Substitutions in a nanobody designed against an ArsR-family regulator

The target was a bacterial transcriptional regulator of the ArsR family: MTATQALDNTMMALADPTRRAILQKLGLGEARVTELAAPFDMSLNAVSKHIRVLERAKLVKRRRAGREHFLTLNPKPLDAAAFWIDTQRALWNRRLDKLERALLEDDED

The starting nanobody, numbered sequentially along its chain, was: EVQLVESGGGLVQTGDSLRLSCAASGSIFGTLYMAWFRQAPGKQRELVARVNSNGDTEYADFAKVRFTISRDTAKQTVYLQMSSLRPEDTAVYYCAVFGLLGDYWGQGTQVTVSS

All structures and effects on binding described here are a prediction model's presumably reasonable estimates, and none was measured.

Round 1. Substituting Leu101 to Asp in CDR3 of the nanobody was predicted to be harmful. Neither the starting design nor the variant could be placed reliably on the target, so no contact accounted for the cost of exchanging a hydrophobic side chain for an acidic one. The starting design remained the current lead.

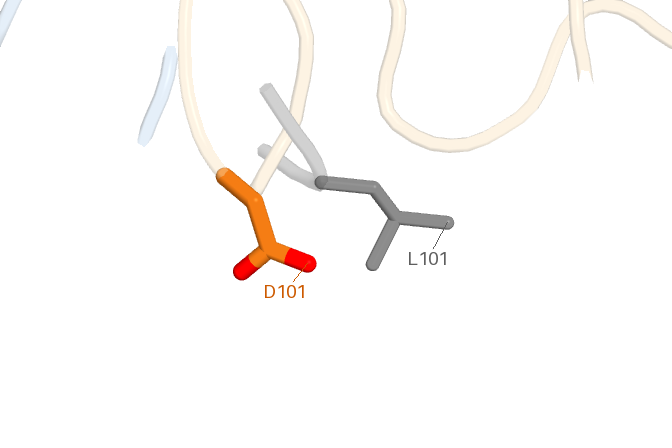
Leu101 to Asp, with the old binder laid onto the new pose and no target residue near enough to draw; close-ups show the old side chain in gray, the new one in orange and target residues in blue. Dashes in these pictures mark polar contacts in a single prediction; some don't hold up in repeat predictions, and the text doesn't count them.

Round 2. At the same CDR3 position, Leu101 to Tyr lowered predicted affinity. Tyrosine offered a larger, aromatic surface and a hydroxyl group, but the binding pose remained uncertain and gave no explanation. Leu101 was kept.

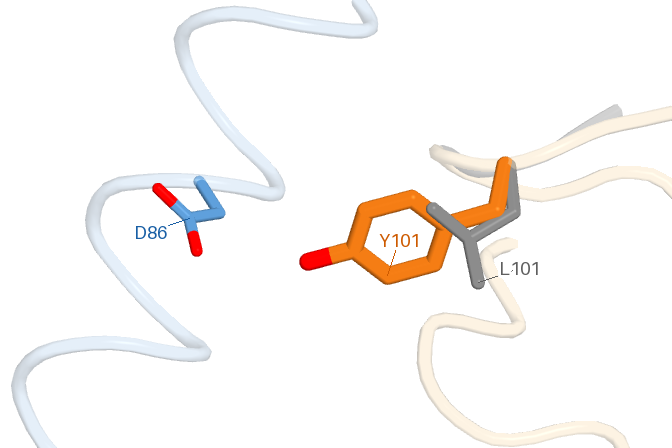
Leu101 to Tyr and target Asp86, with the old binder laid onto the new pose.

Round 3. Leu32 to Tyr, in CDR1, was predicted to be harmful. With no dependable pose before or after, the effect of the bulkier side chain could not be traced to any part of the target. The current lead was unchanged.

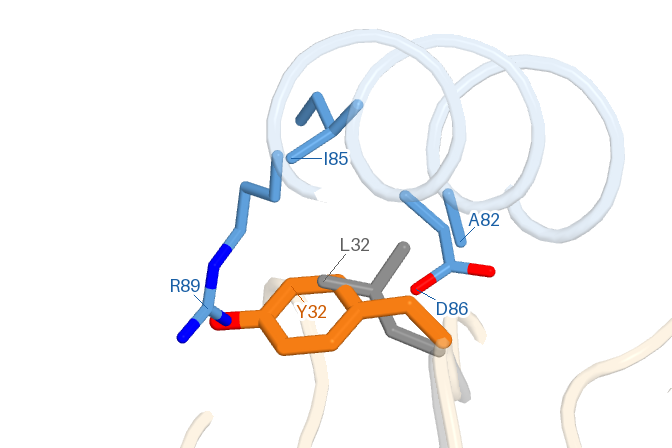
Leu32 to Tyr with target Ala82, Ile85, Asp86 and Arg89, the old binder laid onto the new pose.

Round 4. Asn52 to Phe in CDR2 and Phe98 to Glu in CDR3 together raised predicted affinity. A defined pose emerged in which the binder's Phe52 lay against Asp86 and Arg89, about one turn apart on a target helix, while Glu98 made no consistent contact with the target. An aromatic ring can rest against the flat guanidinium group and aliphatic stem of arginine, which may have helped, although neither substitution was tested alone. Both were carried into the new current lead.

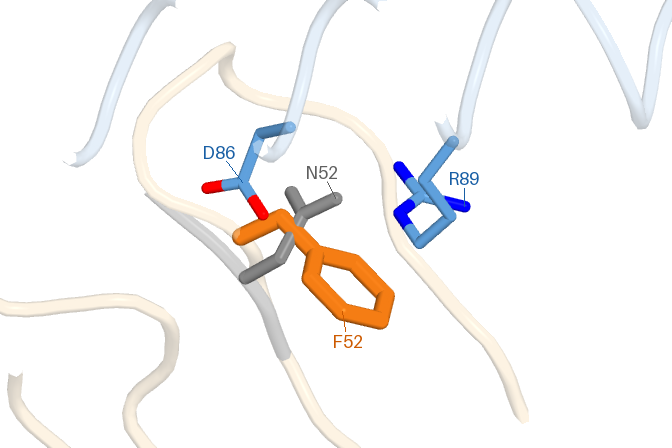
Asn52 to Phe, with target Asp86 and Arg89.

Round 5. With Asp56 to Val in CDR2, predicted affinity was much higher. Asp56 had formed a salt bridge with target Arg89, whereas valine only grazed target Ala90. Elsewhere, the binder's Phe29 gained contact with target Gly27, and its Asn54 formed a hydrogen bond to the backbone of target Asp86. A compact, uncharged residue may have let the loops settle more closely against the target, outweighing the loss of a salt bridge, which is often worth little when exposed to water. This variant became the current lead.

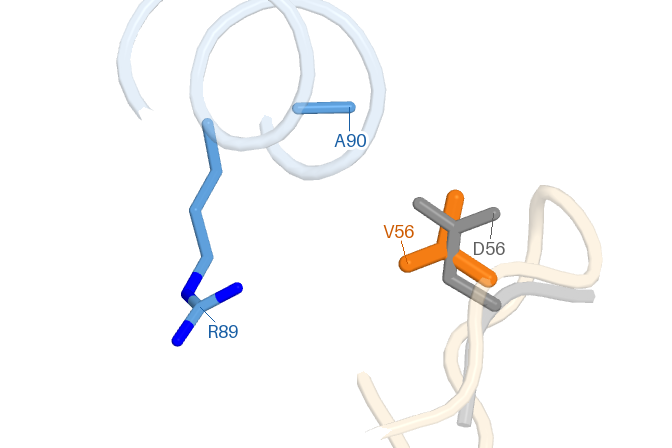
Asp56 to Val, with target Arg89 and Ala90.

Round 6. Phe52 to Tyr in CDR2 was predicted to be harmful. The new ring met target Asp86 and Arg89 just as the old one had, so the contacts did not explain the difference. The added hydroxyl may have been poorly accommodated. Phe52 stayed in the current lead.

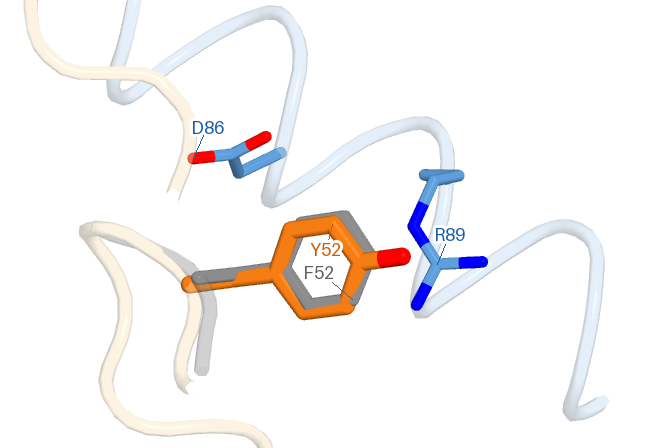
Phe52 to Tyr, with target Asp86 and Arg89.

Round 7. Gly30 to Asn in CDR1 sharply reduced predicted affinity. In the current lead, the backbone of Gly30 was hydrogen-bonded to target Asp79, but the variant could no longer be positioned with confidence. Glycine allows close approach and backbone angles that other residues adopt less easily, and either property may have been needed here. The substitution was discarded.

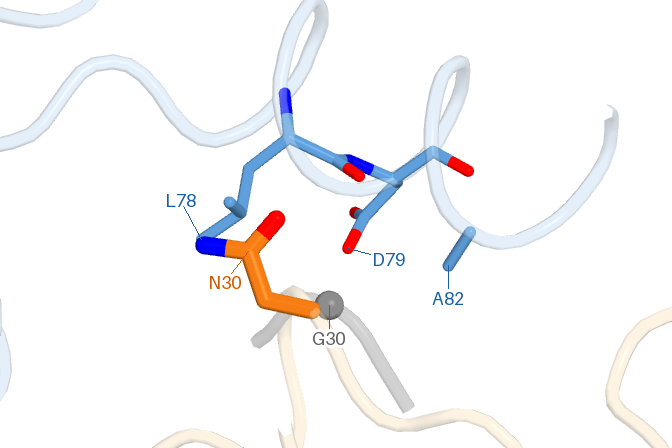
Gly30 to Asn, laid onto the earlier design's pose, with target Leu78, Asp79 and Ala82.

Round 8. Leu32 to Pro in CDR1 was predicted to be very harmful. Leucine had rested against Ala82 and Ile85, a hydrophobic patch on the target helix, and with proline the pose became uncertain. Proline has less reach and constrains the backbone, so it probably could not cover the patch in the same way. Leu32 was retained.

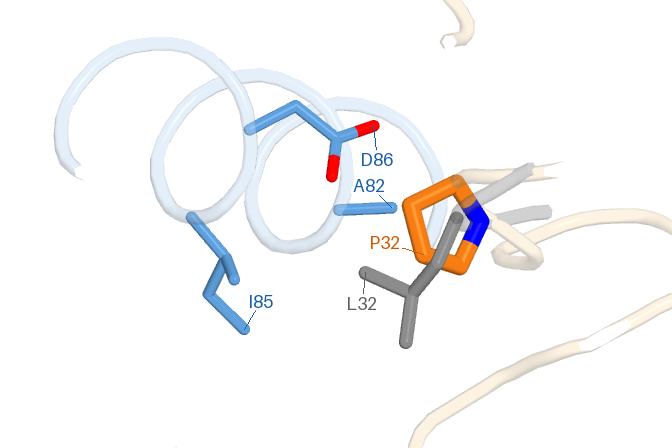
Leu32 to Pro, laid onto the earlier design's pose, with target Ala82, Ile85 and Asp86.

Round 9. After Phe29 to Trp in CDR1, predicted affinity was far lower. Phenylalanine had contacted target Gly27, Leu73 and Pro75, and tryptophan kept only Leu73 and Pro75. The binder's Ser27 now touched target Gly27, and its Ser53 gained a hydrogen bond to the backbone of target Ala82. These changes suggested that the larger ring shifted the binder into a less favorable fit, despite the new contacts. The current lead kept Phe29.

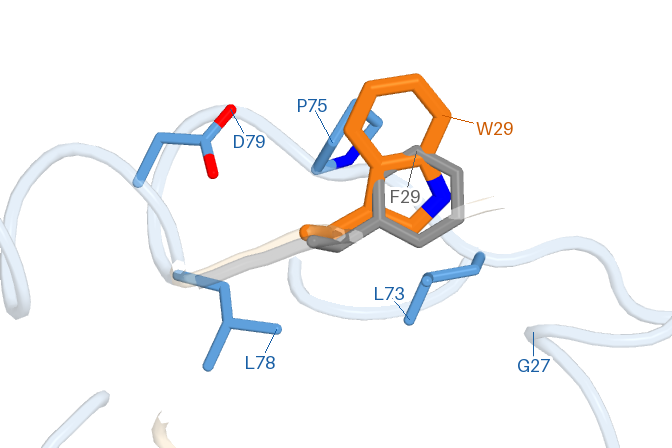
Phe29 to Trp, with target Gly27, Leu73, Pro75, Leu78 and Asp79.

Round 10. Two CDR2 substitutions, Ser53 to Arg and Val56 to Ile, were jointly predicted to be very harmful. Ser53 had hydrogen-bonded to target Asp86 through both backbone and side chain, while Val56 had only brushed target Ala90. The variant had no reliable pose. Arginine could in principle pair with aspartate, but it may have been too long for a site where serine already reached. The two effects could not be separated, and neither substitution was kept.

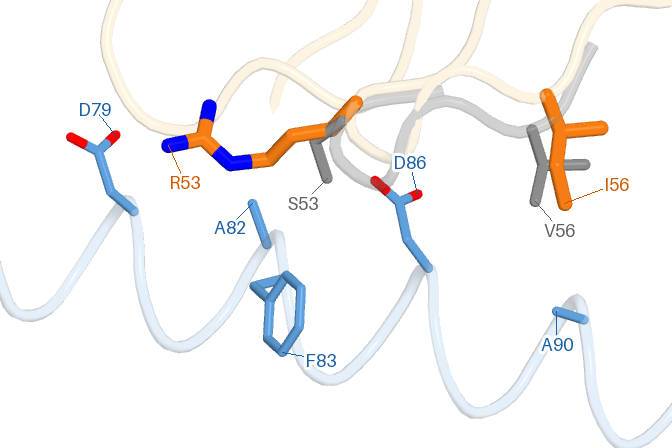
Ser53 to Arg and Val56 to Ile, with target Asp79, Ala82, Phe83, Asp86 and Ala90.

Round 11. Combining Thr31 to Gly in CDR1 with Ser53 to Ala in CDR2 gave much lower predicted affinity. Thr31 had made only light contact with target Asp79, Ala82 and Asp86, and the placement of the variant was uncertain. Alanine removed the hydroxyl that Ser53 offered to Asp86, while glycine may have loosened CDR1. Either or both could have been responsible, and the current lead stood.

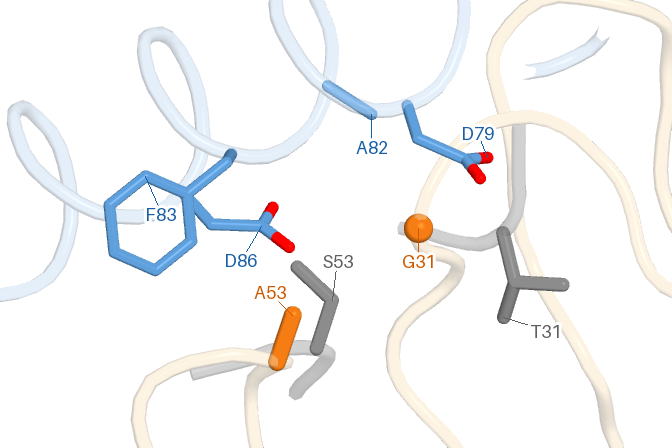
Thr31 to Gly and Ser53 to Ala, with target Asp79, Ala82, Phe83 and Asp86.

Round 12. Ser53 to Thr, made alone in CDR2, was predicted to be strongly harmful. Threonine retained a hydroxyl, yet the well-defined pose, in which serine had bonded to target Asp86, was lost. Its extra methyl group probably crowded the helix or turned the hydroxyl away, implying that size mattered here as well as hydrogen-bonding ability. Ser53 was retained.

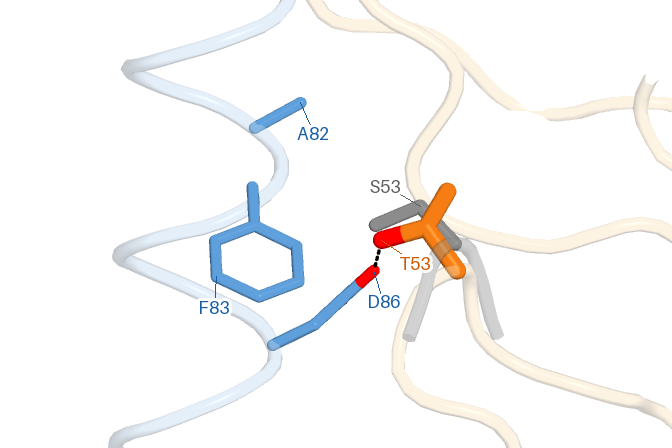
Ser53 to Thr, with target Ala82, Phe83 and Asp86.

Round 13. Predicted affinity fell steeply with Leu32 to Val in CDR1. The leucine contacts with target Ala82 and Ile85 gave way to an unresolved pose. Valine is hydrophobic too, but shorter and branched next to the backbone. Taken with the proline and tyrosine variants, this suggested a preference for leucine's particular length and shape. The current lead did not change.

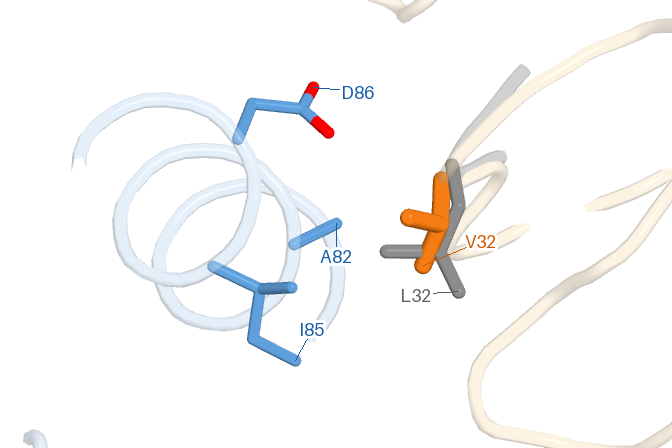
Leu32 to Val, with target Ala82, Ile85 and Asp86.

Round 14. Leu100 to Ala in CDR3 was predicted to be very harmful. Leu100 had covered target Leu78, Ala81 and Ala82, and the alanine variant could not be placed dependably. The two small target alanines leave room for a large nonpolar side chain from the binder, and a lone methyl group presumably left that space unfilled. Leu100 was kept.

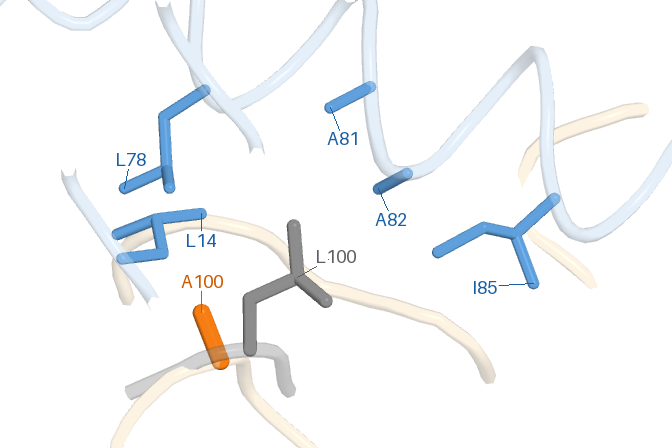
Leu100 to Ala, laid onto the earlier design's pose, with target Leu14, Leu78, Ala81, Ala82 and Ile85.

Round 15. Phe52 to Glu in CDR2 left predicted affinity far lower. The ring that had lain across target Asp86 and Arg89 was gone, and no trustworthy pose remained. Although glutamate might have paired with Arg89, it would also have brought a negative charge close to Asp86. With the tyrosine result, this suggested that a nonpolar ring suited the site better than a polar group did. The substitution was dropped.

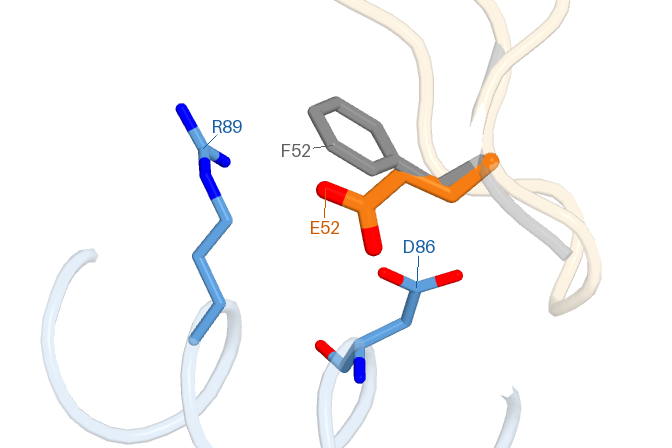
Phe52 to Glu, laid onto the earlier design's pose, with target Asp86 and Arg89.

Round 16. Asp103 to Ser in CDR3 was predicted to be helpful. Neither residue made a persistent contact with the target, so the contacts offered no explanation. An indirect effect on loop shape or overall charge was possible. The variant became the current lead.

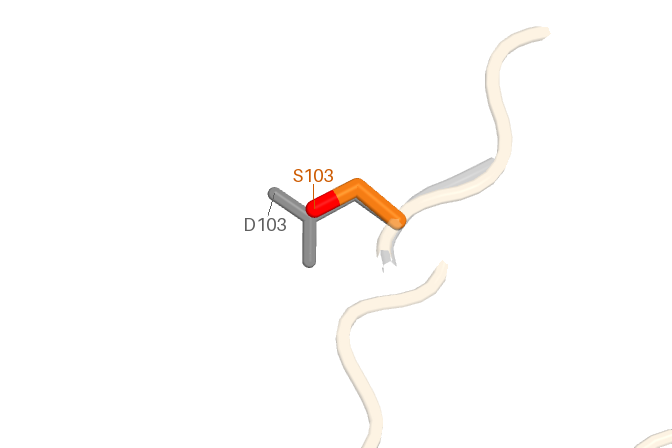
Asp103 to Ser, with no target residue near enough to draw.

Round 17. With Val56 to Tyr in CDR2, predicted affinity was lower. Valine's slight touch on target Ala90 was replaced by tyrosine contact with target Asn93, a turn further along the helix, and the binder's Glu58 gained a hydrogen bond to Asn93. The added contacts did not explain the decline. As valine had also outperformed aspartate, a compact nonpolar residue may simply have disturbed the rest of the interface least. Val56 stayed.

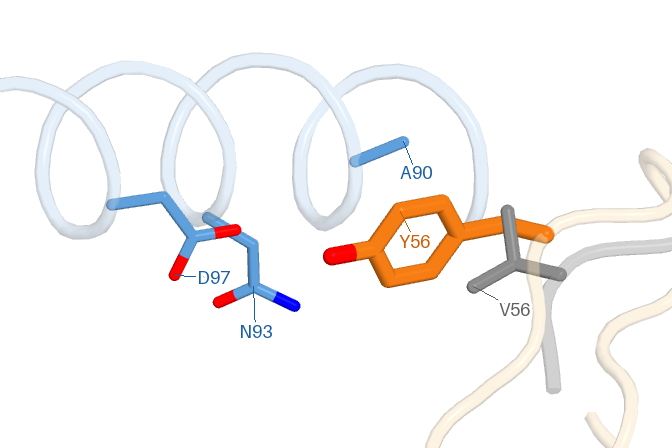
Val56 to Tyr, with target Ala90, Asn93 and Asp97.

Round 18. Phe52 to Tyr and Ser53 to Asn, both in CDR2, were together predicted to be very harmful. Phe52 had contacted target Asp86 and Arg89, Ser53 had bonded to Asp86, and the variant lacked a dependable pose. Tyrosine alone had cost less and preserved the pose in round 6, albeit in an earlier lead, so the larger asparagine at position 53 probably added to the damage. Neither was carried forward.

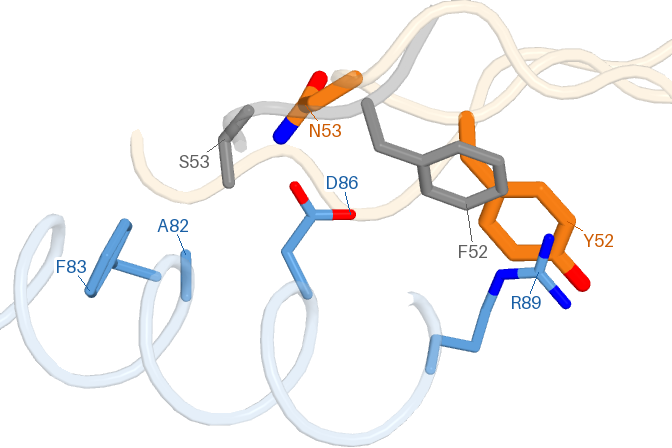
Phe52 to Tyr and Ser53 to Asn, with target Ala82, Phe83, Asp86 and Arg89.

Round 19. Gly30 to Ser in CDR1 greatly lowered predicted affinity. The pose in which the glycine backbone bonded to target Asp79 again became uncertain. That even a small side chain behaved like asparagine supported the inference that this position needed glycine's lack of bulk or its backbone freedom. The current lead was retained.

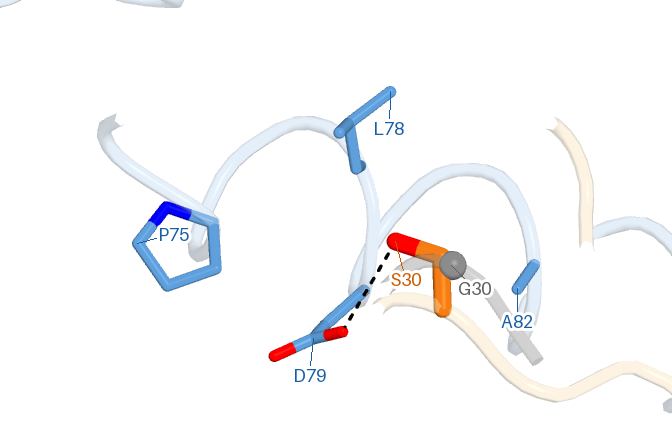
Gly30 to Ser, laid onto the earlier design's pose, with target Pro75, Leu78, Asp79 and Ala82.

The best design overall came from round 16 and carried Asn52 to Phe, Asp56 to Val, Phe98 to Glu and Asp103 to Ser. Its predicted affinity was far higher than that of the starting design, and its interface was modelled with confidence.

Its sequence was: EVQLVESGGGLVQTGDSLRLSCAASGSIFGTLYMAWFRQAPGKQRELVARVFSNGVTEYADFAKVRFTISRDTAKQTVYLQMSSLRPEDTAVYYCAVEGLLGSYWGQGTQVTVSS

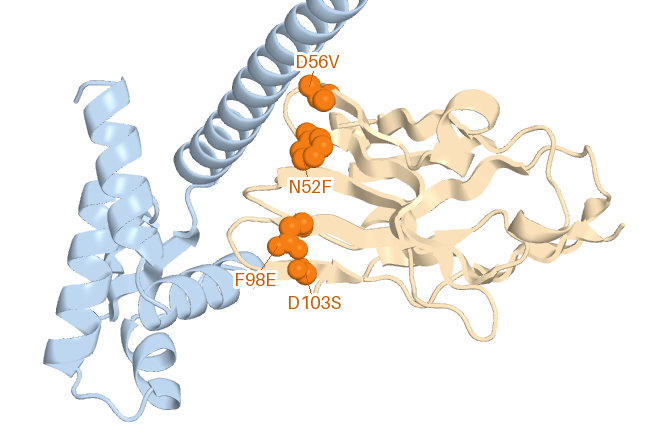
The whole final complex, with the target in pale blue, the binder in pale orange and the side chains that differ from the start as orange spheres.

The predictions favored a binder fitted closely along the target's helical surface from Leu78 to Arg89, with nonpolar side chains of the right size. The binder's Leu32 covered target Ala82 and Ile85, its Leu100 covered Leu78, Ala81 and Ala82, and its Phe29 met Gly27, Leu73 and Pro75. The binder's Leu101 contacted target Leu23 and Leu78 and bonded through its backbone to Gln24, although its replacements were tested only before a defined pose existed.

Around the target's charged residues, the predictions favored Gly30 for a backbone hydrogen bond to Asp79, the small hydroxyl side chain of Ser53 at Asp86, and the unmodified ring of Phe52 over Asp86 and Arg89. The binder's Asn54 lay against target Phe83 and Asp86 and bonded to the Asp86 backbone. Its Glu58 formed a salt bridge with target Arg89, while its Arg50 placed a like charge near that arginine; these three binder positions were never varied. At the periphery, compact Val56 was preferred, as was Ser103, away from the target.

The predictions disfavored a side chain at binder position 30, shorter residues at 32 or 100, a larger ring at 29, polar additions at 52, extra bulk at 53, and aspartate or tyrosine at 56 or 101. Preserving the close fit of the central residues appeared to matter more than holding a salt bridge at position 56 or adding contacts at the edge of the interface.